# Designing an antibody Fv against ribosomal protein eL18

The target is archaeal large ribosomal subunit protein eL18 (residues unprefixed): MTRRNDKSNPRLAELIRLLKQTSRENEVEIWSDIASRLEKSRKNYAEVNVSKINRYAQEGETLIVPGKVLGSGVVEAGVTVAALSFSDAAVSKITEAKGQCISIEQLLSQNPKGSRTRILR

The starting Fv (heavy chain H:, light chain L:, each numbered sequentially) is: VH: EVQLVQSGAEVKKPGSSVKVSCKASGYTFIYAIIHWVRQAPGQGLEWIGEIFPGINYGKYNQKFKDRATLTVDKSTSTAYMELSSLRSEDTAVYYCARGGPDTGPLTFDVWGQGTLVTVSS VL: DIQMTQSPSSVSASVGDRVTITCKASQSVYLYRAWYQQKPGKSPKLLIYKGGTLASGVPSRFSDSGSGTDFTLTISSLQPEDFATYFCQQYNVYSSTFGGGTKVEIK

All structures and binding changes here are computational predictions, not laboratory observations.

## The aromatic contacts

Q: I'm considering ordering H:p.Phe52His. Is it predicted to bind better or worse than the starting design, our reference?

A: Far worse. H:Phe52, in CDR-H2, rests against the target's Leu18, Glu105 and Ser109. Histidine is smaller and more polar, so it probably covers the leucine less well, though the variant cannot be placed reliably.

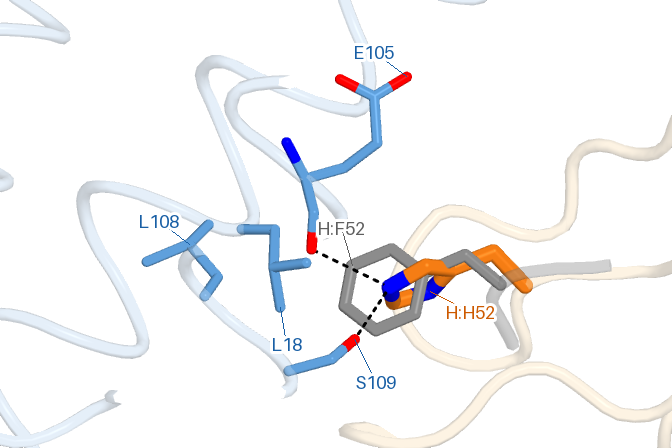
H:p.Phe52His beside Leu18, Glu105 and Ser109, with the old side chain gray, the new one orange and target residues blue. Dashes in these pictures mark polar contacts in a single prediction; some don't hold up in repeat predictions, and the text doesn't count them.

Q: What is the predicted effect of H:p.Phe52Ile, L:p.Tyr30Glu and L:p.Tyr32Arg?

A: Decline, and a large one. In CDR-L1, L:Tyr30 hydrogen-bonds to the backbone of Thr95 and Glu96, while L:Tyr32 lies against Gly99 and Gln100. Losing their rings and that of H:Phe52 plausibly strips away packing surface, but the new arrangement is uncertain.

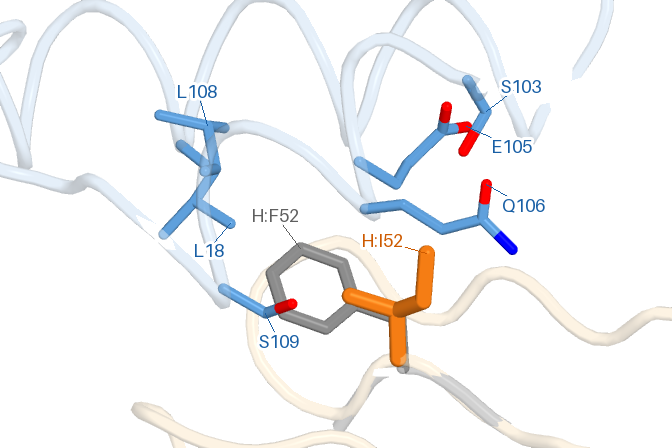
H:p.Phe52Ile overlaid on the reference pose, near Leu18, Glu105 and Ser109.

Q: Would you expect H:p.Tyr57Gln, L:p.Tyr30Trp and L:p.Asn92Ser to improve, impair or maintain binding?

A: Likely impair it, severely. In the reference, H:Tyr57 leans on Arg11, and both light-chain residues meet Thr95. Glutamine offers arginine no aromatic face, and tryptophan lacks tyrosine's hydroxyl. Either could matter; no dependable structure emerges to say which.

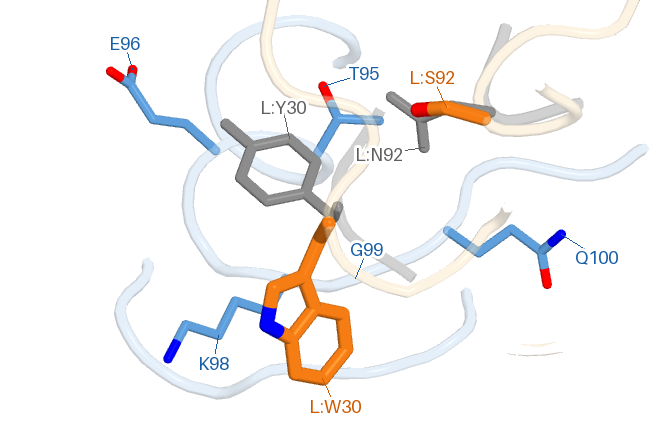
L:p.Tyr30Trp and L:p.Asn92Ser near Thr95, Glu96 and Lys98.

## CDR-H2 and the helix around Leu18

Q: Is the variant with H:p.Gly54Pro, H:p.Pro101Tyr and L:p.Asn92Leu modelled as stronger or weaker than the reference?

A: Weaker. H:Pro54 touches Leu18 but gives up glycine's backbone hydrogen bond to Arg17. H:Tyr101 stays peripheral, and L:Leu92 still meets Thr95. Hydrogen bonds to Glu96, Gln100 and Gln106 also vanish, suggesting a disturbance across the interface.

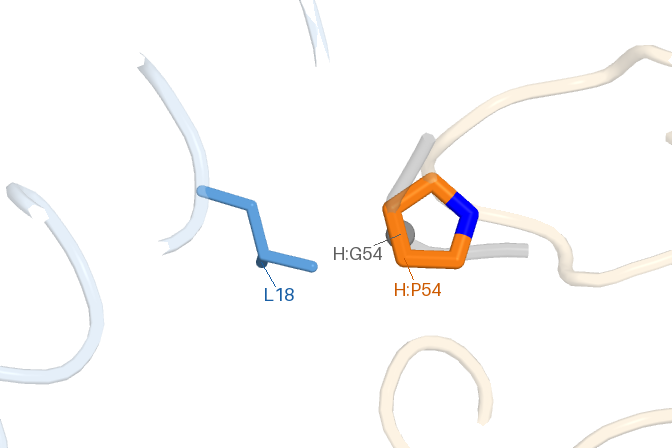
H:p.Gly54Pro beside Leu18.

Q: Might you tell me whether H:p.Tyr31Thr, H:p.Gly54Ser and L:p.Asn92Tyr weaken or strengthen predicted binding?

A: They weaken it greatly, leaving the binding mode unresolved. Threonine is probably too short to reproduce the hydrogen bond from H:Tyr31, in CDR-H1, to Glu25. The other mutations, facing Arg17 and Thr95, may contribute.

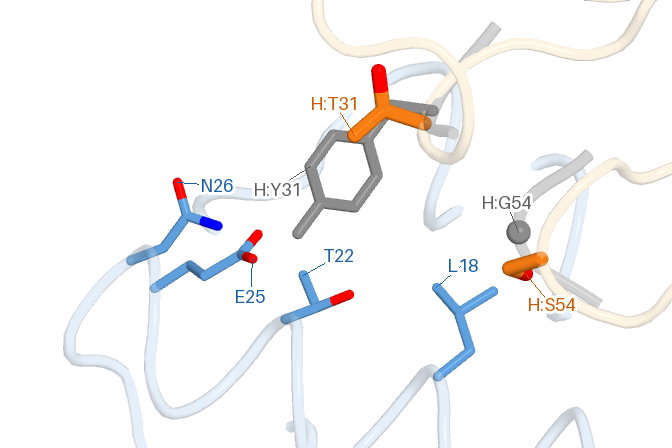
H:p.Tyr31Thr and H:p.Gly54Ser with Leu18, Thr22 and Glu25.

Q: If I order H:p.Gly54Leu, H:p.Lys59His and H:p.Leu106Ser together, should I expect better or worse binding?

A: Worse. H:Lys59 only grazes Ser103, as H:Leu106 does Gln100 and Gln106. That makes the loss of glycine, whose backbone bonds to Arg17, a plausible cause, although the variant's geometry is too uncertain to confirm it.

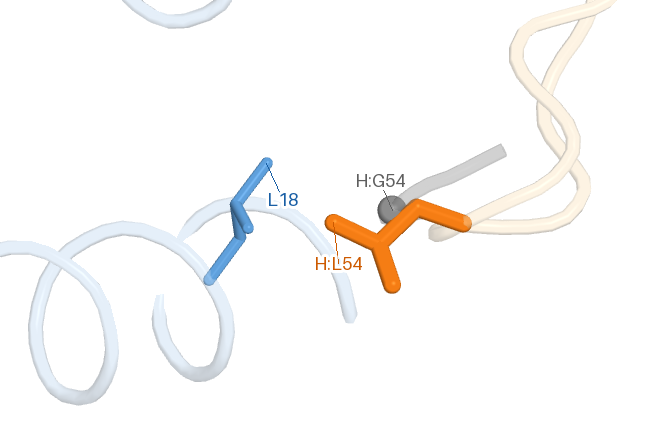
H:p.Gly54Leu beside Leu18.

Q: Which word sums up the computed effect of H:p.Ile33Leu, H:p.Tyr57Asp and L:p.Asn92Leu?

A: Decline, a steep one. The original residues contact Gln106, Arg11 and Thr95, respectively, and the variant finds no convincing fit. Aspartate might seem a natural partner for Arg11, but its short side chain may be a poor substitute for a broad ring.

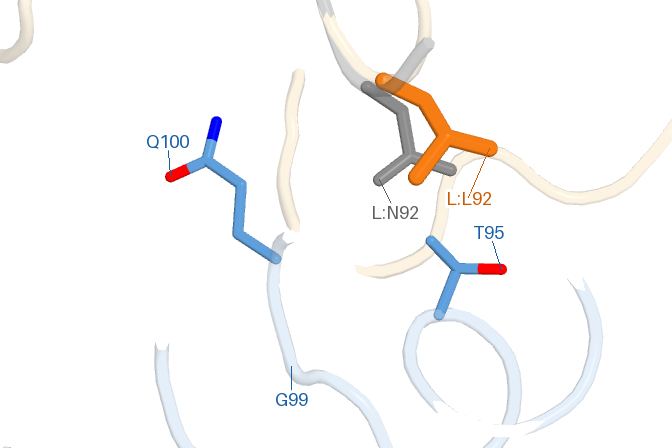
L:p.Asn92Leu near Thr95, Gly99 and Gln100.

Q: Are H:p.Ile55Thr, H:p.Asn56Ser and H:p.Asp102Gly predicted to improve, impair or maintain binding?

A: Likely improve it, and all three enter the reference. H:Ile55 sits against Glu14, Leu18 and Glu105; threonine nestles among Arg11, Glu14, Leu15 and Glu105, hydrogen-bonding to the last. A hydroxyl seems suited to these charged surroundings. The other mutated positions make no lasting contact but could help indirectly.

Elsewhere, framework residue H:Lys74 gains a salt bridge to Glu14 and H:Tyr31 reaches Leu18, while L:Tyr91 loses its backbone bond to Gln100.

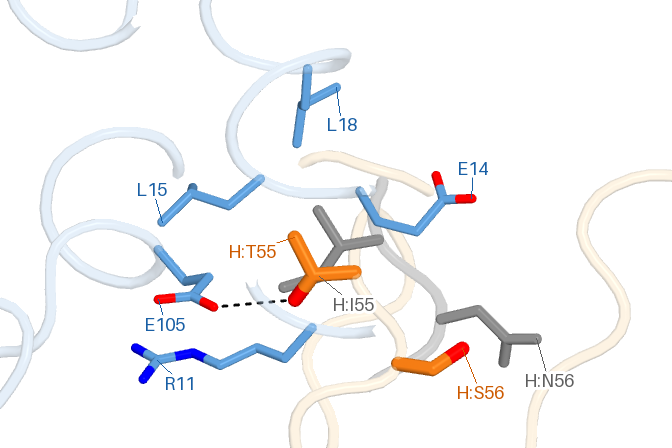
H:p.Ile55Thr and H:p.Asn56Ser with Arg11, Glu14, Leu15 and Glu105.

## The light-chain loops and their heavy-chain partners

Q: Is L:p.Tyr30Ile a stronger or weaker predicted binder than the reference?

A: Neither, about on par, so tyrosine stays. Isoleucine keeps the Lys98 contact but loses Thr95 and Glu96, and L:Tyr32 slips off Gly99. Those contacts apparently add little net benefit.

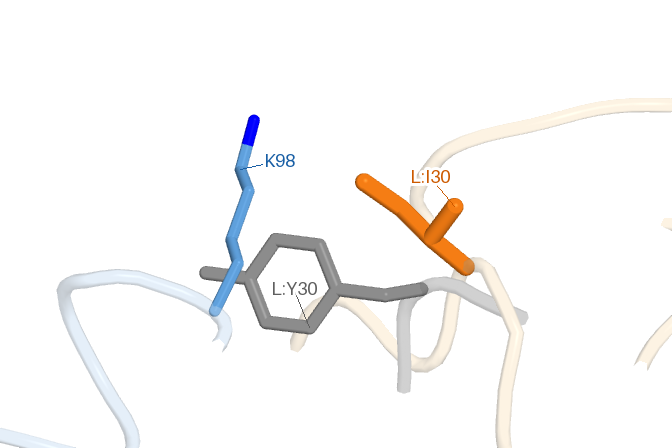
L:p.Tyr30Ile beside Lys98, with the old binder overlaid on the new pose.

Q: Could you tell me whether H:p.Thr55Ile, H:p.Gly102Asp and L:p.Tyr94Asp make the modelled binder weaker or stronger?

A: Much weaker, with no trustworthy placement. The variant removes the side chains that hydrogen-bond to Glu105 (H:Thr55) and Gln106 (L:Tyr94). It also adds negative charge to both CDR3 loops, and these effects cannot be separated.

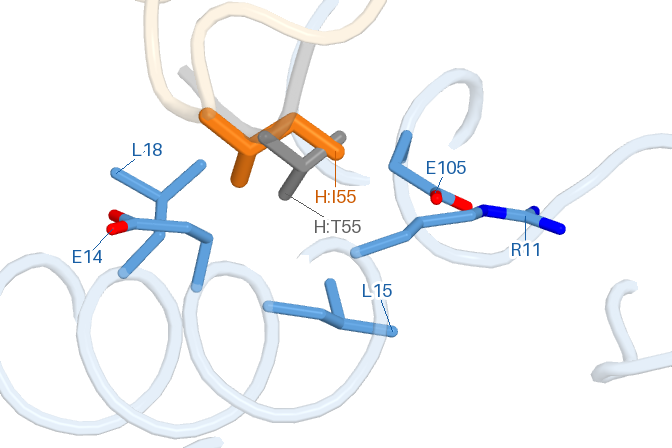
H:p.Thr55Ile among Arg11, Glu14, Leu18 and Glu105.

Q: Before I order H:p.Tyr31Asp, L:p.Tyr30Met and L:p.Tyr32Arg, is the combination predicted to bind better or worse?

A: Far worse. In the reference, H:Tyr31 touches Leu18 and hydrogen-bonds to Thr22 and Glu25, while L:Tyr32 bonds to the backbone of Lys98 and Gly99. Since L:Tyr30 tolerates isoleucine, these other tyrosines look like the costlier losses, though the new contacts are unknown.

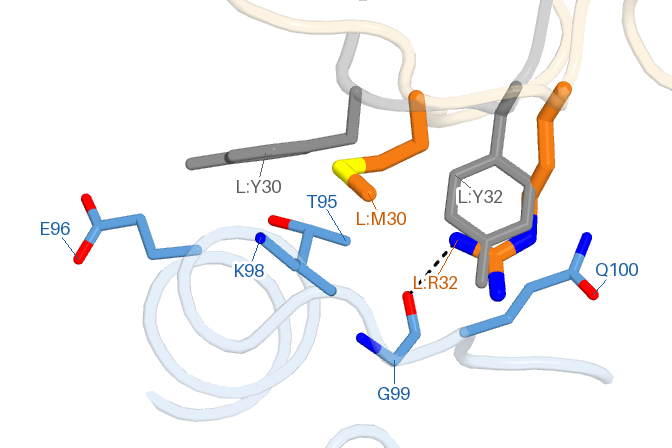
L:p.Tyr32Arg and L:p.Tyr30Met near Lys98, Gly99 and Gln100.

## The surface around Arg11, Leu18 and Glu105

Q: What does H:p.Tyr57Glu do to computed binding?

A: Decline, by a wide margin. H:Tyr57 lies against both Arg11 and Glu105. The variant has no settled orientation, but glutamate removes the ring and could repel Glu105, outweighing any attraction to Arg11.

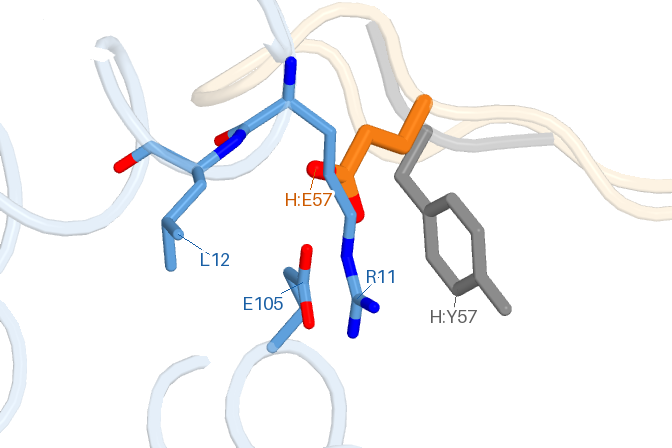
H:p.Tyr57Glu overlaid on the reference pose, near Arg11 and Glu105.

Q: Should we expect H:p.Ile33Leu, H:p.Thr55Ile and L:p.Thr53Asn to improve, impair or maintain binding?

A: Likely impair it. H:Leu33 only brushes Gln106, where isoleucine sits snugly. H:Ile55 regains Leu18 but loses Arg11 and the hydrogen bond to Glu105, and the H:Lys74 salt bridge disappears. L:Asn53 makes no persistent contact, so the heavy-chain changes are the likelier explanation.

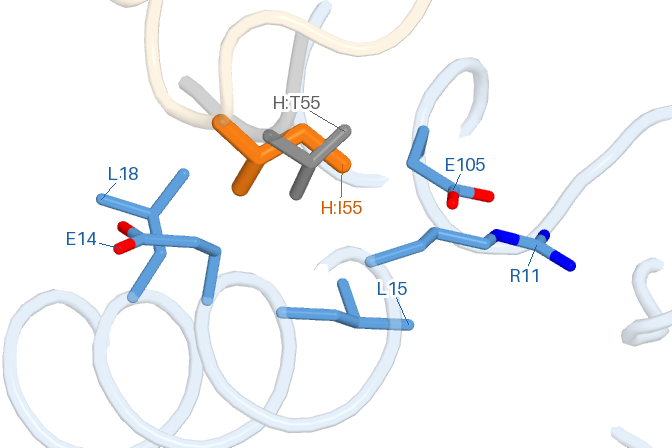
H:p.Thr55Ile with Glu14, Leu15, Leu18 and Glu105.

Q: Is H:p.Phe52Thr modelled as stronger or weaker than the reference?

A: Much weaker. Phenylalanine spans Leu18 and Glu105, which lie on separate helices. No reliable complex emerges, but threonine is probably too small to bridge them. Together with the histidine result, this suggests a need for a large, nonpolar ring.

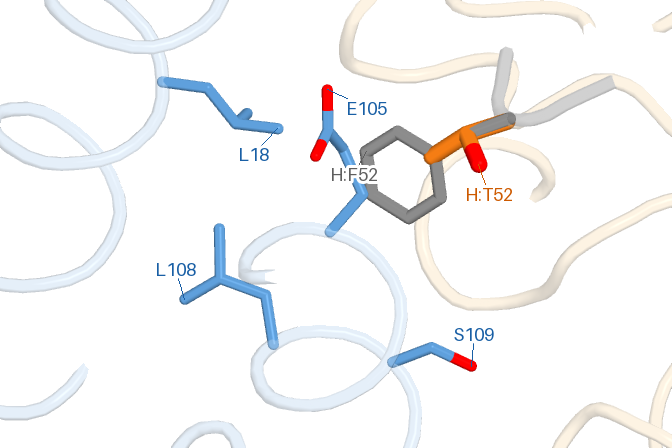
H:p.Phe52Thr overlaid on the reference pose, near Leu18 and Glu105.

Q: I was wondering, does H:p.Gly54Lys weaken or strengthen predicted binding?

A: It weakens it sharply. H:Gly54 now only skims Glu14, Arg17 and Leu18, so lost contacts hardly explain the result, and the variant's position is unclear. There may be little room for a side chain, or the loop may need glycine's flexibility. Both ideas fit the proline, serine and leucine variants.

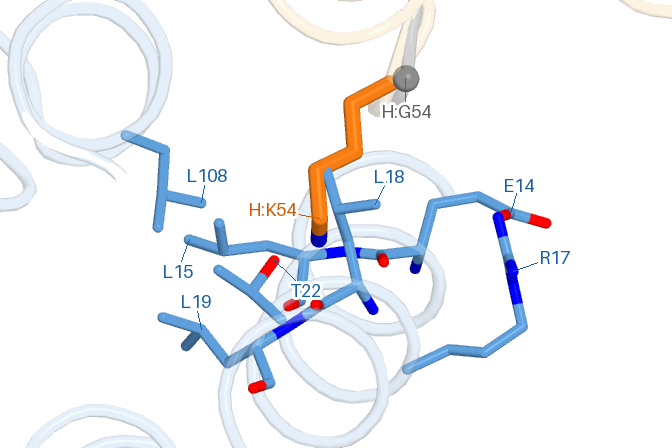
H:p.Gly54Lys overlaid on the reference pose, near Glu14, Arg17 and Leu18.

Q: I'm weighing an order for H:p.Pro53Ala, H:p.Tyr57Phe and L:p.Asn92Leu. Is predicted binding better or worse?

A: Better, and all three join the reference. H:Phe57 keeps Arg11 and Glu105, suggesting that the hydroxyl is dispensable. L:Leu92 keeps Thr95, and H:Ala53, like the proline, has no stable contact.

The binder shifts: H:Ile33 reaches Ser109 and L:Tyr91 recovers its backbone bond to Gln100, while L:Tyr32 leaves Gly99. This reseating may explain the gain, but no single mutation can claim it.

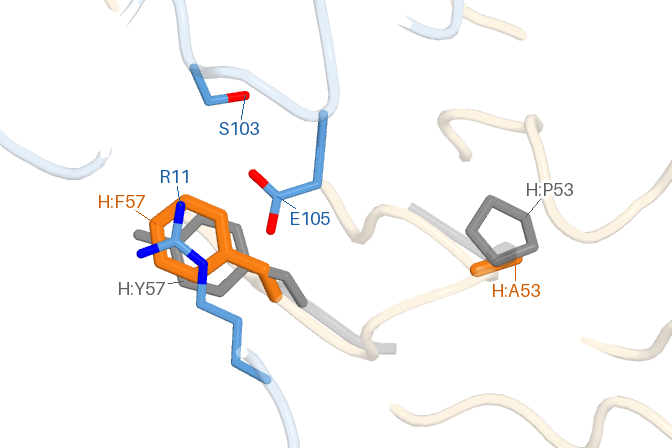
H:p.Tyr57Phe and H:p.Pro53Ala with Arg11, Ser103 and Glu105.

## CDR-L3 and Gln106

Q: What verdict describes the predicted effect of L:p.Tyr94Gln?

A: Improvement, and the mutation is kept. In the shifted reference, L:Tyr94 no longer holds a consistent contact, whereas glutamine hydrogen-bonds to Gln106. Its flexible side chain, tipped with an amide that can donate and accept, probably suits the new geometry better.

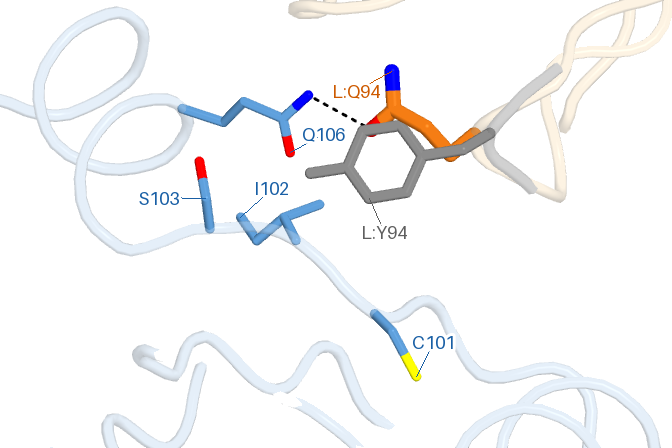
L:p.Tyr94Gln near Ser103 and Gln106.

## The whole interface

The best design carries H:p.Pro53Ala, H:p.Ile55Thr, H:p.Asn56Ser, H:p.Tyr57Phe, H:p.Asp102Gly, L:p.Asn92Leu and L:p.Tyr94Gln. It is predicted to bind far better than the start, with a confidently modelled interface.

Its sequence is: VH: EVQLVQSGAEVKKPGSSVKVSCKASGYTFIYAIIHWVRQAPGQGLEWIGEIFAGTSFGKYNQKFKDRATLTVDKSTSTAYMELSSLRSEDTAVYYCARGGPGTGPLTFDVWGQGTLVTVSS VL: DIQMTQSPSSVSASVGDRVTITCKASQSVYLYRAWYQQKPGKSPKLLIYKGGTLASGVPSRFSDSGSGTDFTLTISSLQPEDFATYFCQQYLVQSSTFGGGTKVEIK

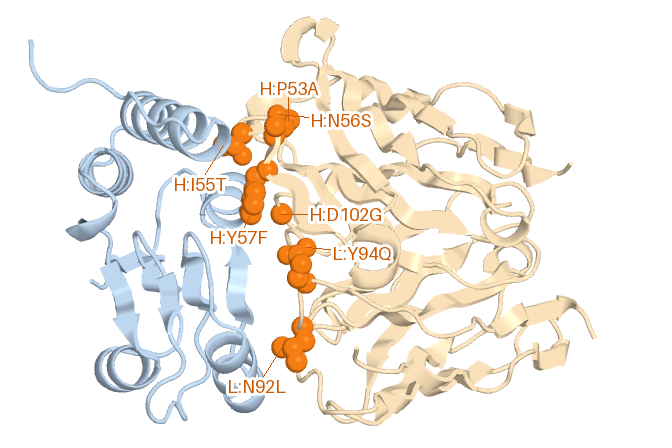
The final complex, with the target pale blue, the binder pale orange and side chains that differ from the start as orange spheres.

The predictions favor aromatic rings at H:52, across Leu18 and Glu105, and at H:57, against Arg11 and Glu105. Between them they favor glycine at H:54 and probably a small hydrogen-bonding residue at H:55, although threonine is tested only alongside other mutations.

Around this core, the favored design pairs H:Tyr31 with Thr22 and Glu25, H:Lys74 with Glu14, and the CDR-H3 backbone with Gln110. Gln106 receives packing from H:Ile33 and H:Pro105, plus hydrogen bonds from H:Glu50 and L:Gln94. L:Tyr32 and L:Leu92 cover Gln100 and Thr95, while L:30 accepts tyrosine or isoleucine.

The predictions argue against shrinking H:Phe52, adding a side chain at H:54, or trading the ring at H:57 for an acid simply because an arginine is nearby.